# A nanobody against Mini-ribonuclease 3

The starting design is a 125-residue nanobody set against a helical face of Mini-ribonuclease 3 from an unclassified Lachnospiraceae bacterium. All structures and binding effects described here are computed, and none is measured.

Target sequence: MEESRLRTYSPQTLAFLGDAVYSMHIRDYVVRTANCAAHKLHSKTIRYVSAKAQAQAIDAMREQLTEEEEDIFRRGMNTKTANSAKNASLEDYHKATGFEALVGWLHLKGEDERIVELVEKAIEINGKI

Starting nanobody: QVQLVESGGGLVQAGGSLRLACIASGRISSSMKMAWFRQAPGKEREFVAAILLLLGTIYYGESVKGRFTISRDNAKNTVYLQMNRLKPEDTAVYFCAANSKLSRYISDEENWEFWGQGTQVTVSS

This is the structural model for those sequences.
């Protein structure tokens, strides 16, 4: 996607996309690692995709982001919303939104190598299954 | 601190095969990346292949796709480069590299923290 068009997306739109992209990578990991009943796959996936898990992941890698990536994360983290994720602190929710905005932005840029790198670091931080 | 030791280099006829190994020791993280680079006489160091150890994701340089295979043995902290259908232009010093940090471009040599001493591969016509 061209940079000029990419700049037109709100952080909320980027996070909407990034939620799906990140979840796909995590589900791919979970399925390849633990071929088990569907309800167990869902519980294993939550370990990584919950707001708390995503907040912990981005906290551990934040200093290694590029200036551009940090900007996207910060803009996503600063979004205002009437809704928050269940069982999550407001801080964790904002960090998770920033992380998802970053992932959505990288996806639209076609930065697949970078996304995989972030996913691997996140899995390490949240713990391998 | 990670230490890398390459082996398996040597002289081979064109069309032949070699298998390089890189043994990593020290503080190995589960999200560590390992790669092969090569440098031919008078040329810039060139990316050959990389593997991201946690998920096993693999990347190849265009000049070696379909001929070279990178693989790993996590139990031995070892990464291999199987080089098939070797050509004289594959003649180079082959370097193992590792990085435990996020990097923007896996093909850029400046993004790699740890390097081995290199092993010579010479392909005769």
């Amino acid at each position: 996607m061209e940079e000029s068009r990419l700049r037109t997306y709100s952080p909320q739109t980027l996070a909407f996309l990034g939620d799906a992209v990140y979840s796909m990578h995590i589900r791919d990991y979970v399925v390849r690692t633990a071929n088990c009943a569907a309800h167990k796959l869902h519980s294993k996936t939550i370990r990584y995709v919950s707001a708390k898990a995503q907040a912990q992941a981005i906290d551990a890698m934040r200093e290694q982001l590029t200036e551009e990536e940090e900007d996207i994360f910060r803009r996503g983290m600063n979004t205002k919303t009437a809704n928050s994720a269940k069982n999550a602190s407001l801080e964790d929710y904002h960090k998770a939104t920033g992380f998802e905005a970053l992932v959505g932005w990288l996806h639209l840029k076609g930065e697949d190598e970078r996304i995989v790198e972030l996913v691997e670091k996140a899995i390490e931080i949240n713990g391998k299954i | 601190q990670v230490q890398l030791v390459e082996s398996g280099g040597g002289l081979v006829q064109a069309g032949g095969s070699l298998r390089l190994a890189c043994i990593a020791s020290g503080r190995i993280s589960s999200s560590m990346k390992m790669a092969w680079f090569r440098q031919a006489p008078g040329k810039e160091r060139e990316f050959v292949a990389a593997i991201l150890l946690l998920l096993g994701t693999i990347y190849y340089g265009e000049s070696v796709k379909g001929r070279f295979t990178i693989s790993r043995d996590n139990a031995k902290n070892t990464v291999y480069l199987q080089m098939n259908r070797l050509k004289p232009e594959d003649t180079a010093v082959y370097f193992c590299a590792a990085n435990s940090k996020l990097s923007r471009y896996i093909s850029d040599e400046e993004n790699w923290e740890f390097w081995g001493q290199g092993t010579q591969v010479t392909v005769s016509s």

Residues are numbered sequentially along each chain, not by an antibody scheme. The nanobody's three binding loops meet a target helix bearing Glu113, Glu117, Glu120 and Glu124. In CDR1, Ser30 and Ser31 hydrogen-bond to target Glu124, and Lys33 forms a salt bridge with Glu117. CDR2 lays leucines against Glu120, while CDR3 reaches toward Met61, Gln64 and Arg114.

Each mutant is built on the best design so far and compared with it. Substitutions are always in the nanobody, and the residues they contact belong to the target.

## CDR1 and CDR2 along the helix

The first mutant combines Ser31→Thr and Leu52→Met. Ser31 hydrogen-bonds to Lys121 and Glu124, and Leu52 rests against Glu120. Predicted binding with this pair worsens. The mutant cannot be placed reliably on the target, so neither substitution can be singled out, and both are dropped.

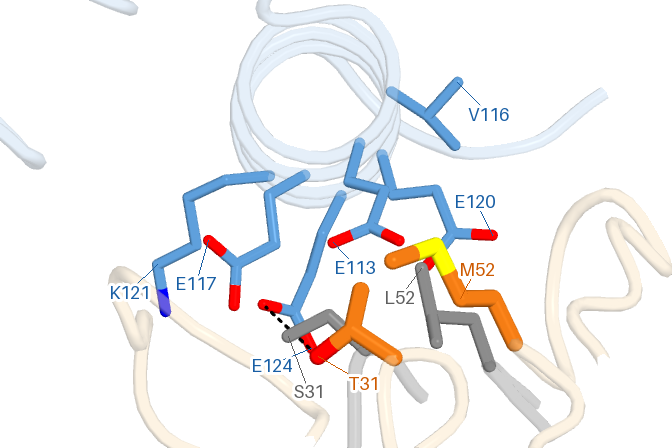
Ser31→Thr and Leu52→Met near target Glu120, Lys121 and Glu124, with old side chains in gray, new ones in orange and target residues in blue. Only one of the repeated predictions is pictured each time, with dashes for its possible hydrogen bonds; the description keeps to bonds found in a majority of the models.

Leu55→Phe changes a residue that lies against Tyr29 and Glu120 and hydrogen-bonds to Glu120 through its backbone. The computed outcome is a loss of binding. No dependable pose emerges, though a rigid ring may fit this spot less easily than leucine. Leu55 stays.

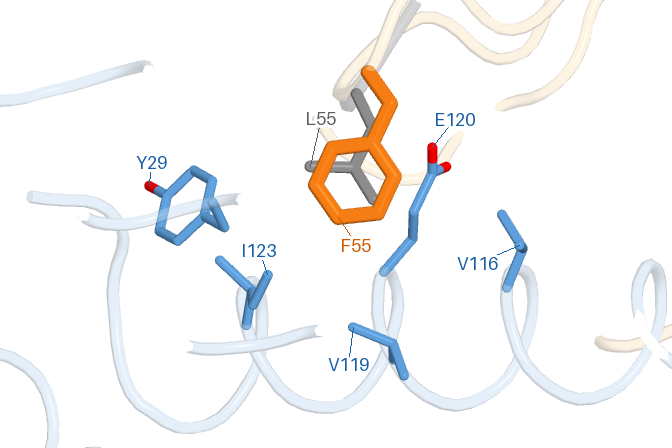
Leu55→Phe near target Tyr29 and Glu120.

Leu52→Arg replaces the leucine resting on Glu120. In this mutant, the modelled association is far stronger than in the starting design. Arg52 lies along Val116, Glu117 and Glu120 and forms salt bridges with both glutamates. Its long, positively tipped side chain probably suits this acidic surface well enough to outweigh contacts lost at Leu55 and Thr57. This becomes the best design so far.

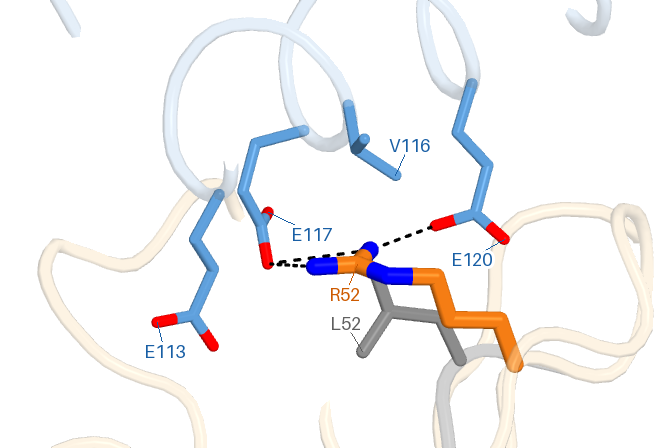
Leu52→Arg with target Val116, Glu117 and Glu120.

## The CDR3 contact and the CDR2 face

Leu102→Gly removes a side chain nestled among Met61, Gln64, Glu117, Leu118 and Lys121, at a position whose backbone hydrogen-bonds to Gln64. The prediction flags this mutant as probably much looser than the best design so far. Its placement is uncertain, but glycine would presumably leave the partly hydrophobic pocket empty and the loop more flexible. Leu102 is kept.

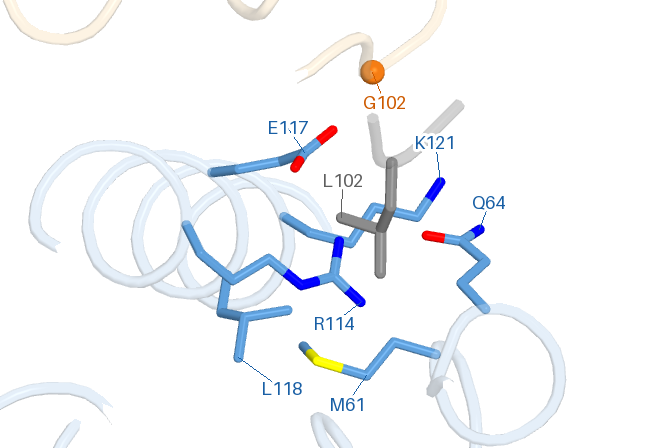
Leu102→Gly among target Met61, Gln64, Leu118 and Lys121.

Arg52→Thr puts a short polar residue in place of the arginine that pairs with Glu117 and Glu120. According to the prediction, this mutant binds far worse. Thr52 touches and hydrogen-bonds to Glu120 alone, so the lost charge and reach are the likely cost. Arg52 remains.

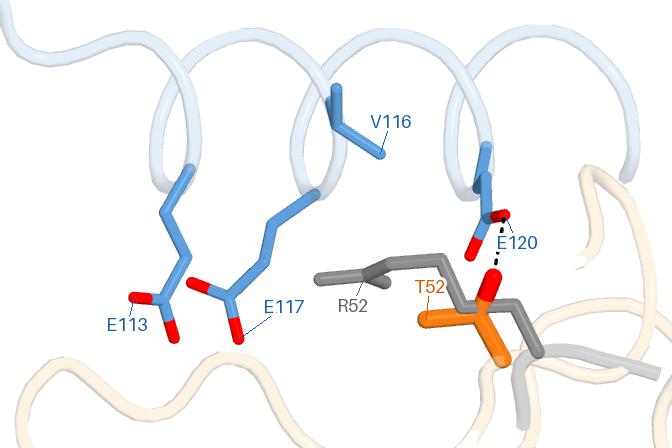
Arg52→Thr near target Glu117 and Glu120.

Leu102→Asp changes the leucine seated against Met61, Leu118 and their neighbours. Predicted binding worsens sharply, and no reliable pose is found. Like glycine, aspartate cannot supply leucine's hydrophobic bulk, and it may also be repelled by Glu117. It is discarded.

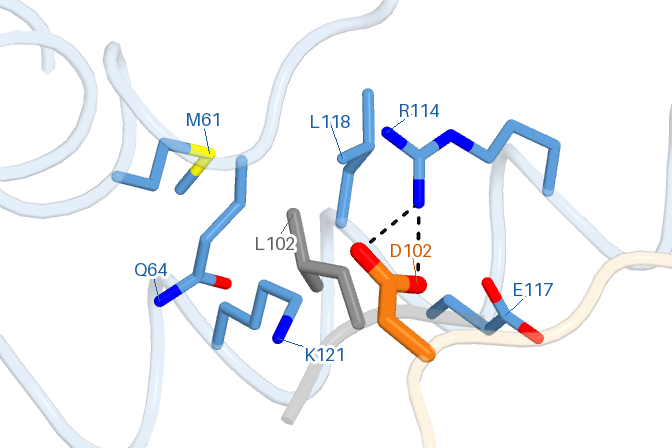
Leu102→Asp among target Met61, Glu117 and Leu118.

Leu54→Trp comes together with Ile106→Asp. Leu54 contacts Tyr29, Glu120 and Ile123, while Ile106 leans on Glu113 and hydrogen-bonds to it through the backbone. The computed outcome is a large loss of binding, with no trustworthy pose. Crowding by tryptophan or repulsion between aspartate and Glu113 could be responsible. Neither substitution is kept.

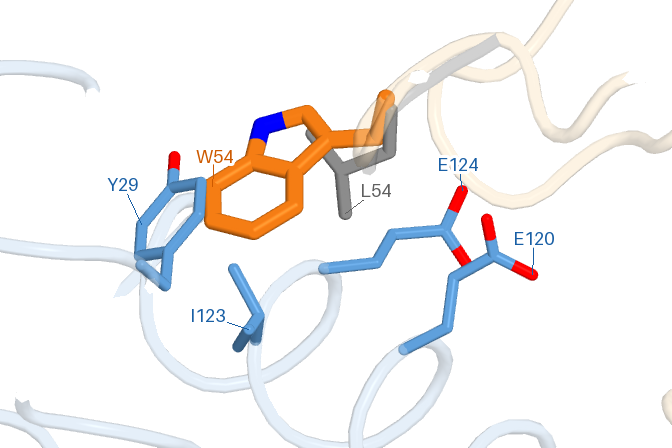
Leu54→Trp, with the mutant overlaid on the earlier design's pose, near target Tyr29, Glu120 and Ile123.

## Around Glu113 and Glu117

Tyr105→Lys alters a CDR3 residue that only grazes Glu113. In this mutant, the modelled association is stronger than in the best design so far. Lys105 also makes only marginal contact, so direct interactions do not explain the gain, although longer-range attraction to the acidic surface might. Lys105 is carried forward alongside Arg52.

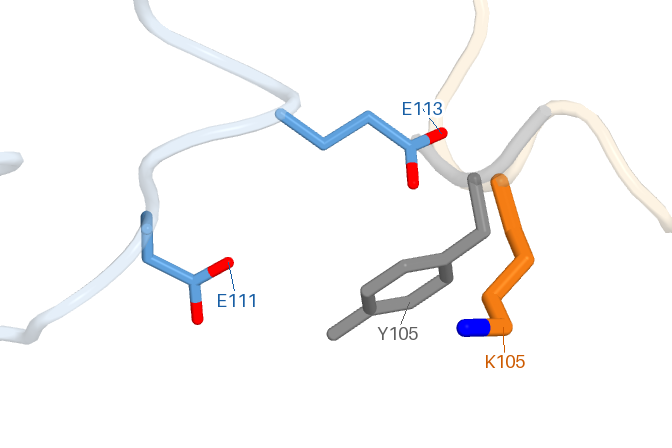
Tyr105→Lys near target Glu111 and Glu113.

Arg52→Tyr exchanges the arginine spanning Val116, Glu117 and Glu120 for a large neutral residue. The prediction flags the mutant as probably looser. Tyr52 covers the same residues but forms no salt bridges, which suggests that charge matters here as well as reach. Arginine is retained.

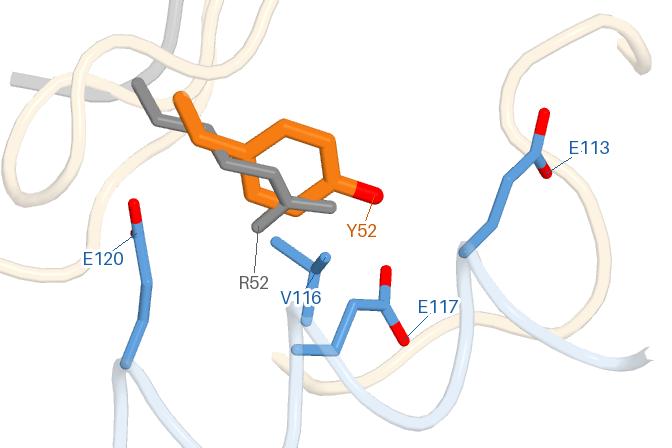
Arg52→Tyr against target Val116, Glu117 and Glu120.

Ser103→Lys replaces a serine that hydrogen-bonds to Arg114 and Glu117 through its backbone, and to Glu117 through its hydroxyl. According to the prediction, this mutant binds far worse. Lys103 keeps only the backbone bond to Arg114, and Ile106 loses its hold on Glu113. New salt bridges elsewhere evidently do not compensate for what may be a shifted loop, and the substitution is dropped.

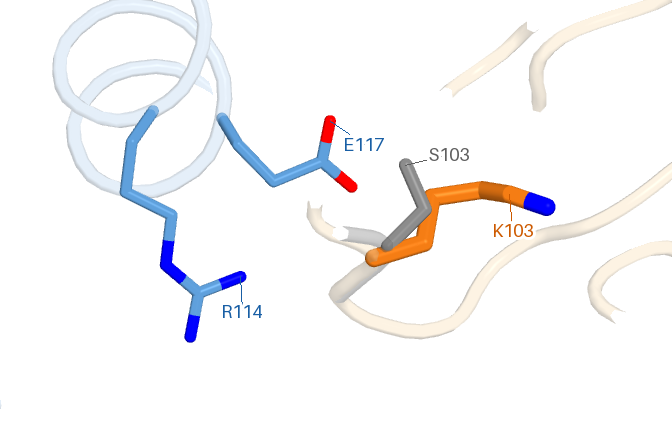
Ser103→Lys beside target Arg114 and Glu117.

Lys105→Leu removes the charge at the position skimming Glu113. Predicted binding worsens. Leu105 makes no lasting contact, and Ile106 lets go of Glu113, which Arg52 and Tyr59 engage instead. Lysine has now outperformed both tyrosine and leucine, consistent with a benefit from positive charge, and it stays.

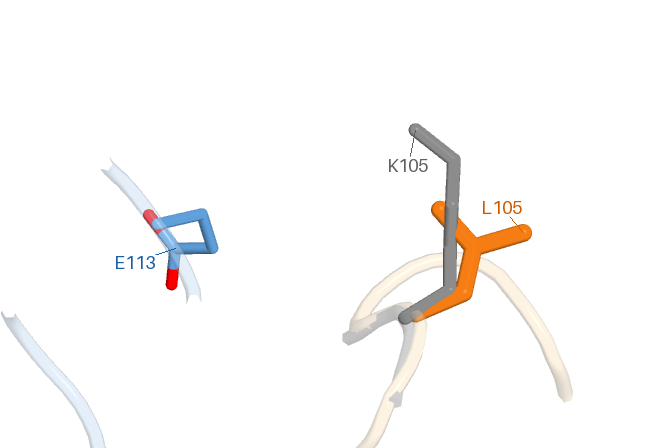
Lys105→Leu near target Glu113.

## The Glu124 edge

Ser31→Asp changes a serine that sits against Glu120, Lys121 and Glu124 and hydrogen-bonds to Glu124. The computed outcome is a large loss of binding. Asp31 gains a salt bridge with Lys121 but brings its negative charge close to Glu124, and both it and Ser30 lose their hydrogen bonds to that glutamate. Repulsion probably outweighs the new ion pair, so Ser31 is kept.

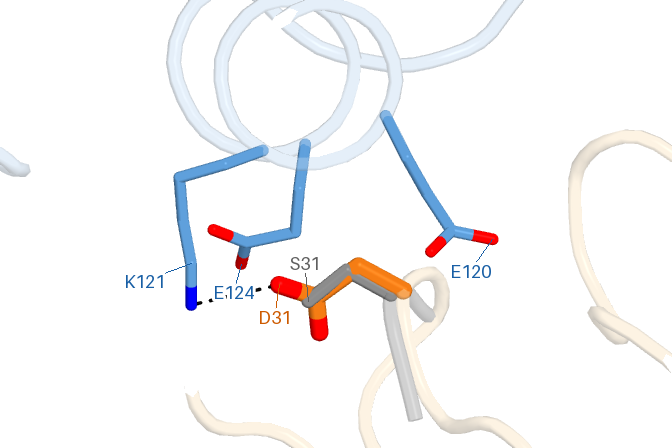
Ser31→Asp among target Glu120, Lys121 and Glu124.

## CDR3 beside Arg114

Leu53→Tyr is paired with Ser103→Tyr. Leu53 just brushes Glu120, and Ser103 hydrogen-bonds to Arg114 and Glu117. In this mutant, the modelled association is far weaker. Tyr53 remains peripheral, while Tyr103, like lysine before it, bonds only to Arg114. The lost link to Glu117 is a plausible cause, though the substitutions are not separated. Both are discarded.

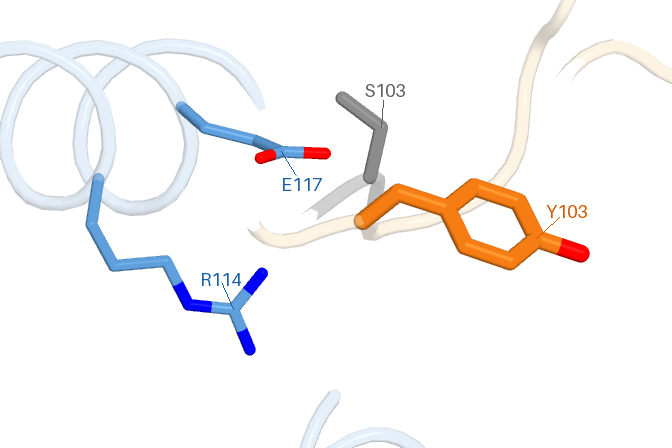
Ser103→Tyr beside target Arg114 and Glu117.

Arg104→Pro replaces a side chain resting on Thr66, in a target loop. The prediction flags this mutant as probably looser. Pro104 gives up Thr66 and only grazes Arg114. The lost contact, the lost charge or proline's restricted backbone could each contribute, and Arg104 stays.

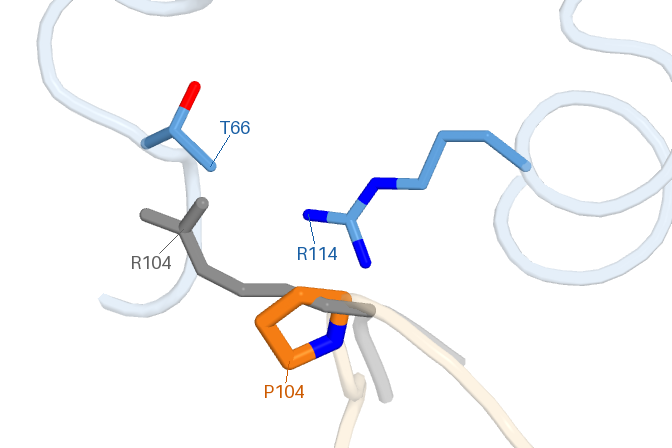
Arg104→Pro near target Thr66 and Arg114.

Thr57→Ile is combined with Ser103→Leu. Thr57 has only slight contact with Val116, and Ser103 bonds to Arg114 and Glu117. According to the prediction, this mutant binds better than the best design so far. Ile57 remains marginal, while Leu103 keeps the backbone bonds to both partners, so the serine hydroxyl appears dispensable. Elsewhere, Lys33 gains a salt bridge with Glu120 and Lys101 meets Gln64. Neither substitution can take sole credit, and both are carried forward.

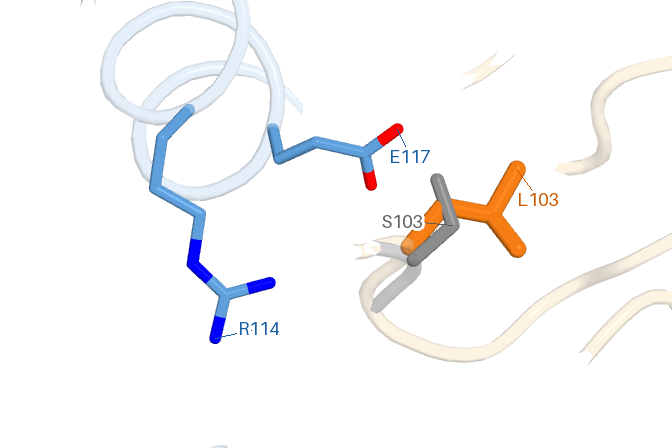
Ser103→Leu beside target Arg114 and Glu117.

## Across the helix face

Arg52→His comes with Ile106→Arg. Arg52 pairs with Glu117 and Glu120, and Ile106 holds Glu113 by packing and a backbone bond. Predicted binding with this pair worsens. Arg106 adds a salt bridge to Glu113, but His52 forms none and shifts toward Glu124, while CDR1 loses contacts. The cost at position 52 may exceed any benefit at 106. Neither is adopted.

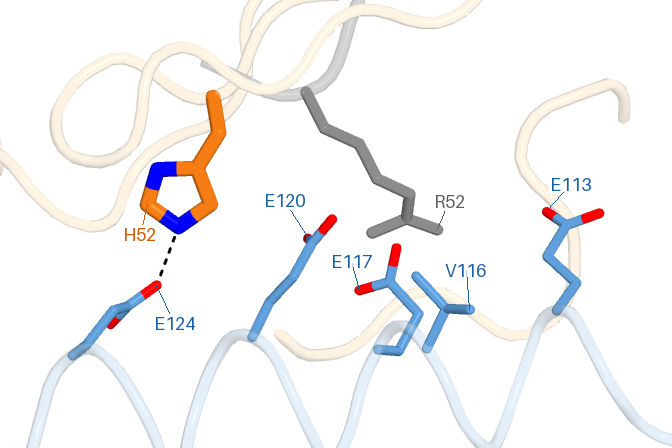
Arg52→His near target Glu117, Glu120 and Glu124.

Leu54→Phe and Leu55→Ile alter neighbours that both touch Glu120, with Leu54 also on Ile123 and Leu55 on Tyr29. The computed outcome is a large loss of binding. Ile55 keeps its partners, but Phe54 trades Glu120 for Tyr29, and Ser31 and Ser100 lose their hydrogen bonds to Lys121. The altered shapes may disturb how the whole nanobody sits, and both leucines stay.

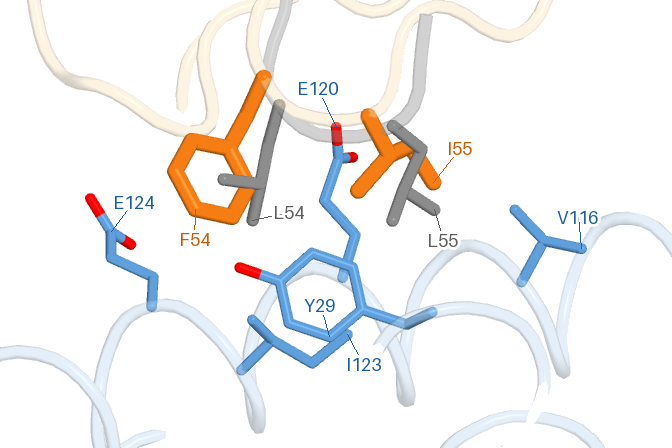
Leu54→Phe and Leu55→Ile near target Tyr29, Glu120 and Ile123.

Leu103→His and Ile106→His change residues whose backbones bond to the helix, Leu103 at Arg114 and Glu117 and Ile106 at Glu113. In this mutant, the modelled association is far weaker. His103 loses Arg114, His106 scarcely reaches Glu113, and Ser31 loses hydrogen bonds too. A poorer seating of CDR3 is the likely reason, with the blame unresolved between the histidines. Both are dropped.

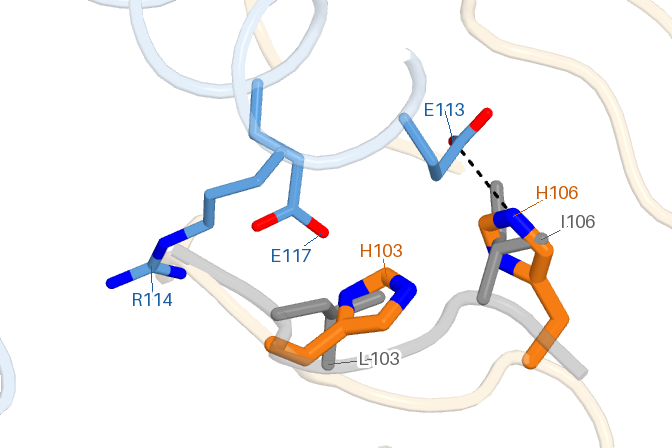
Leu103→His and Ile106→His near target Glu113, Arg114 and Glu117.

## What this target wants

The best design overall carries Leu52→Arg, Thr57→Ile, Ser103→Leu and Tyr105→Lys. It is predicted to bind far better than the starting design, and its interface is modelled with confidence.

Final nanobody: QVQLVESGGGLVQAGGSLRLACIASGRISSSMKMAWFRQAPGKEREFVAAIRLLLGIIYYGESVKGRFTISRDNAKNTVYLQMNRLKPEDTAVYFCAANSKLLRKISDEENWEFWGQGTQVTVSS

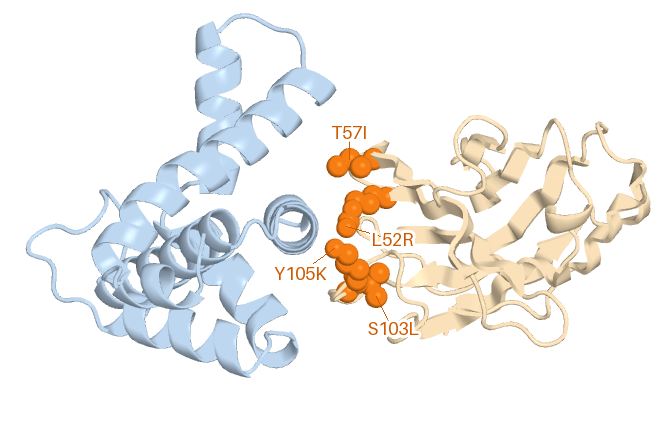
The final complex, with the target in pale blue, the nanobody in pale orange and side chains that differ from the start as orange spheres.

The predictions favor well-placed positive charge against the acidic helix. Above all, they favor arginine at nanobody position 52, reaching target Glu117 and Glu120 alongside Lys33. Lysine is also preferred at peripheral position 105, and arginine over proline at 104.

They favor hydrophobic bulk at position 102, where leucine meets target Met61 and Leu118, and leucines at 54 and 55, against Ile123 and Tyr29. Small, neutral serines at 30 and 31 suit target Glu124. At position 103, the better designs have serine or leucine, with backbone bonds to both Arg114 and Glu117, while Ile106 maintains the backbone link to Glu113.

The predictions argue against aspartate at 31 or 102, glycine at 102 and, less firmly because most came in pairs, aromatic rings at 54, 55 and 103. Positive charge is not welcome everywhere either: lysine at 103 brings a large predicted loss even as new salt bridges form elsewhere.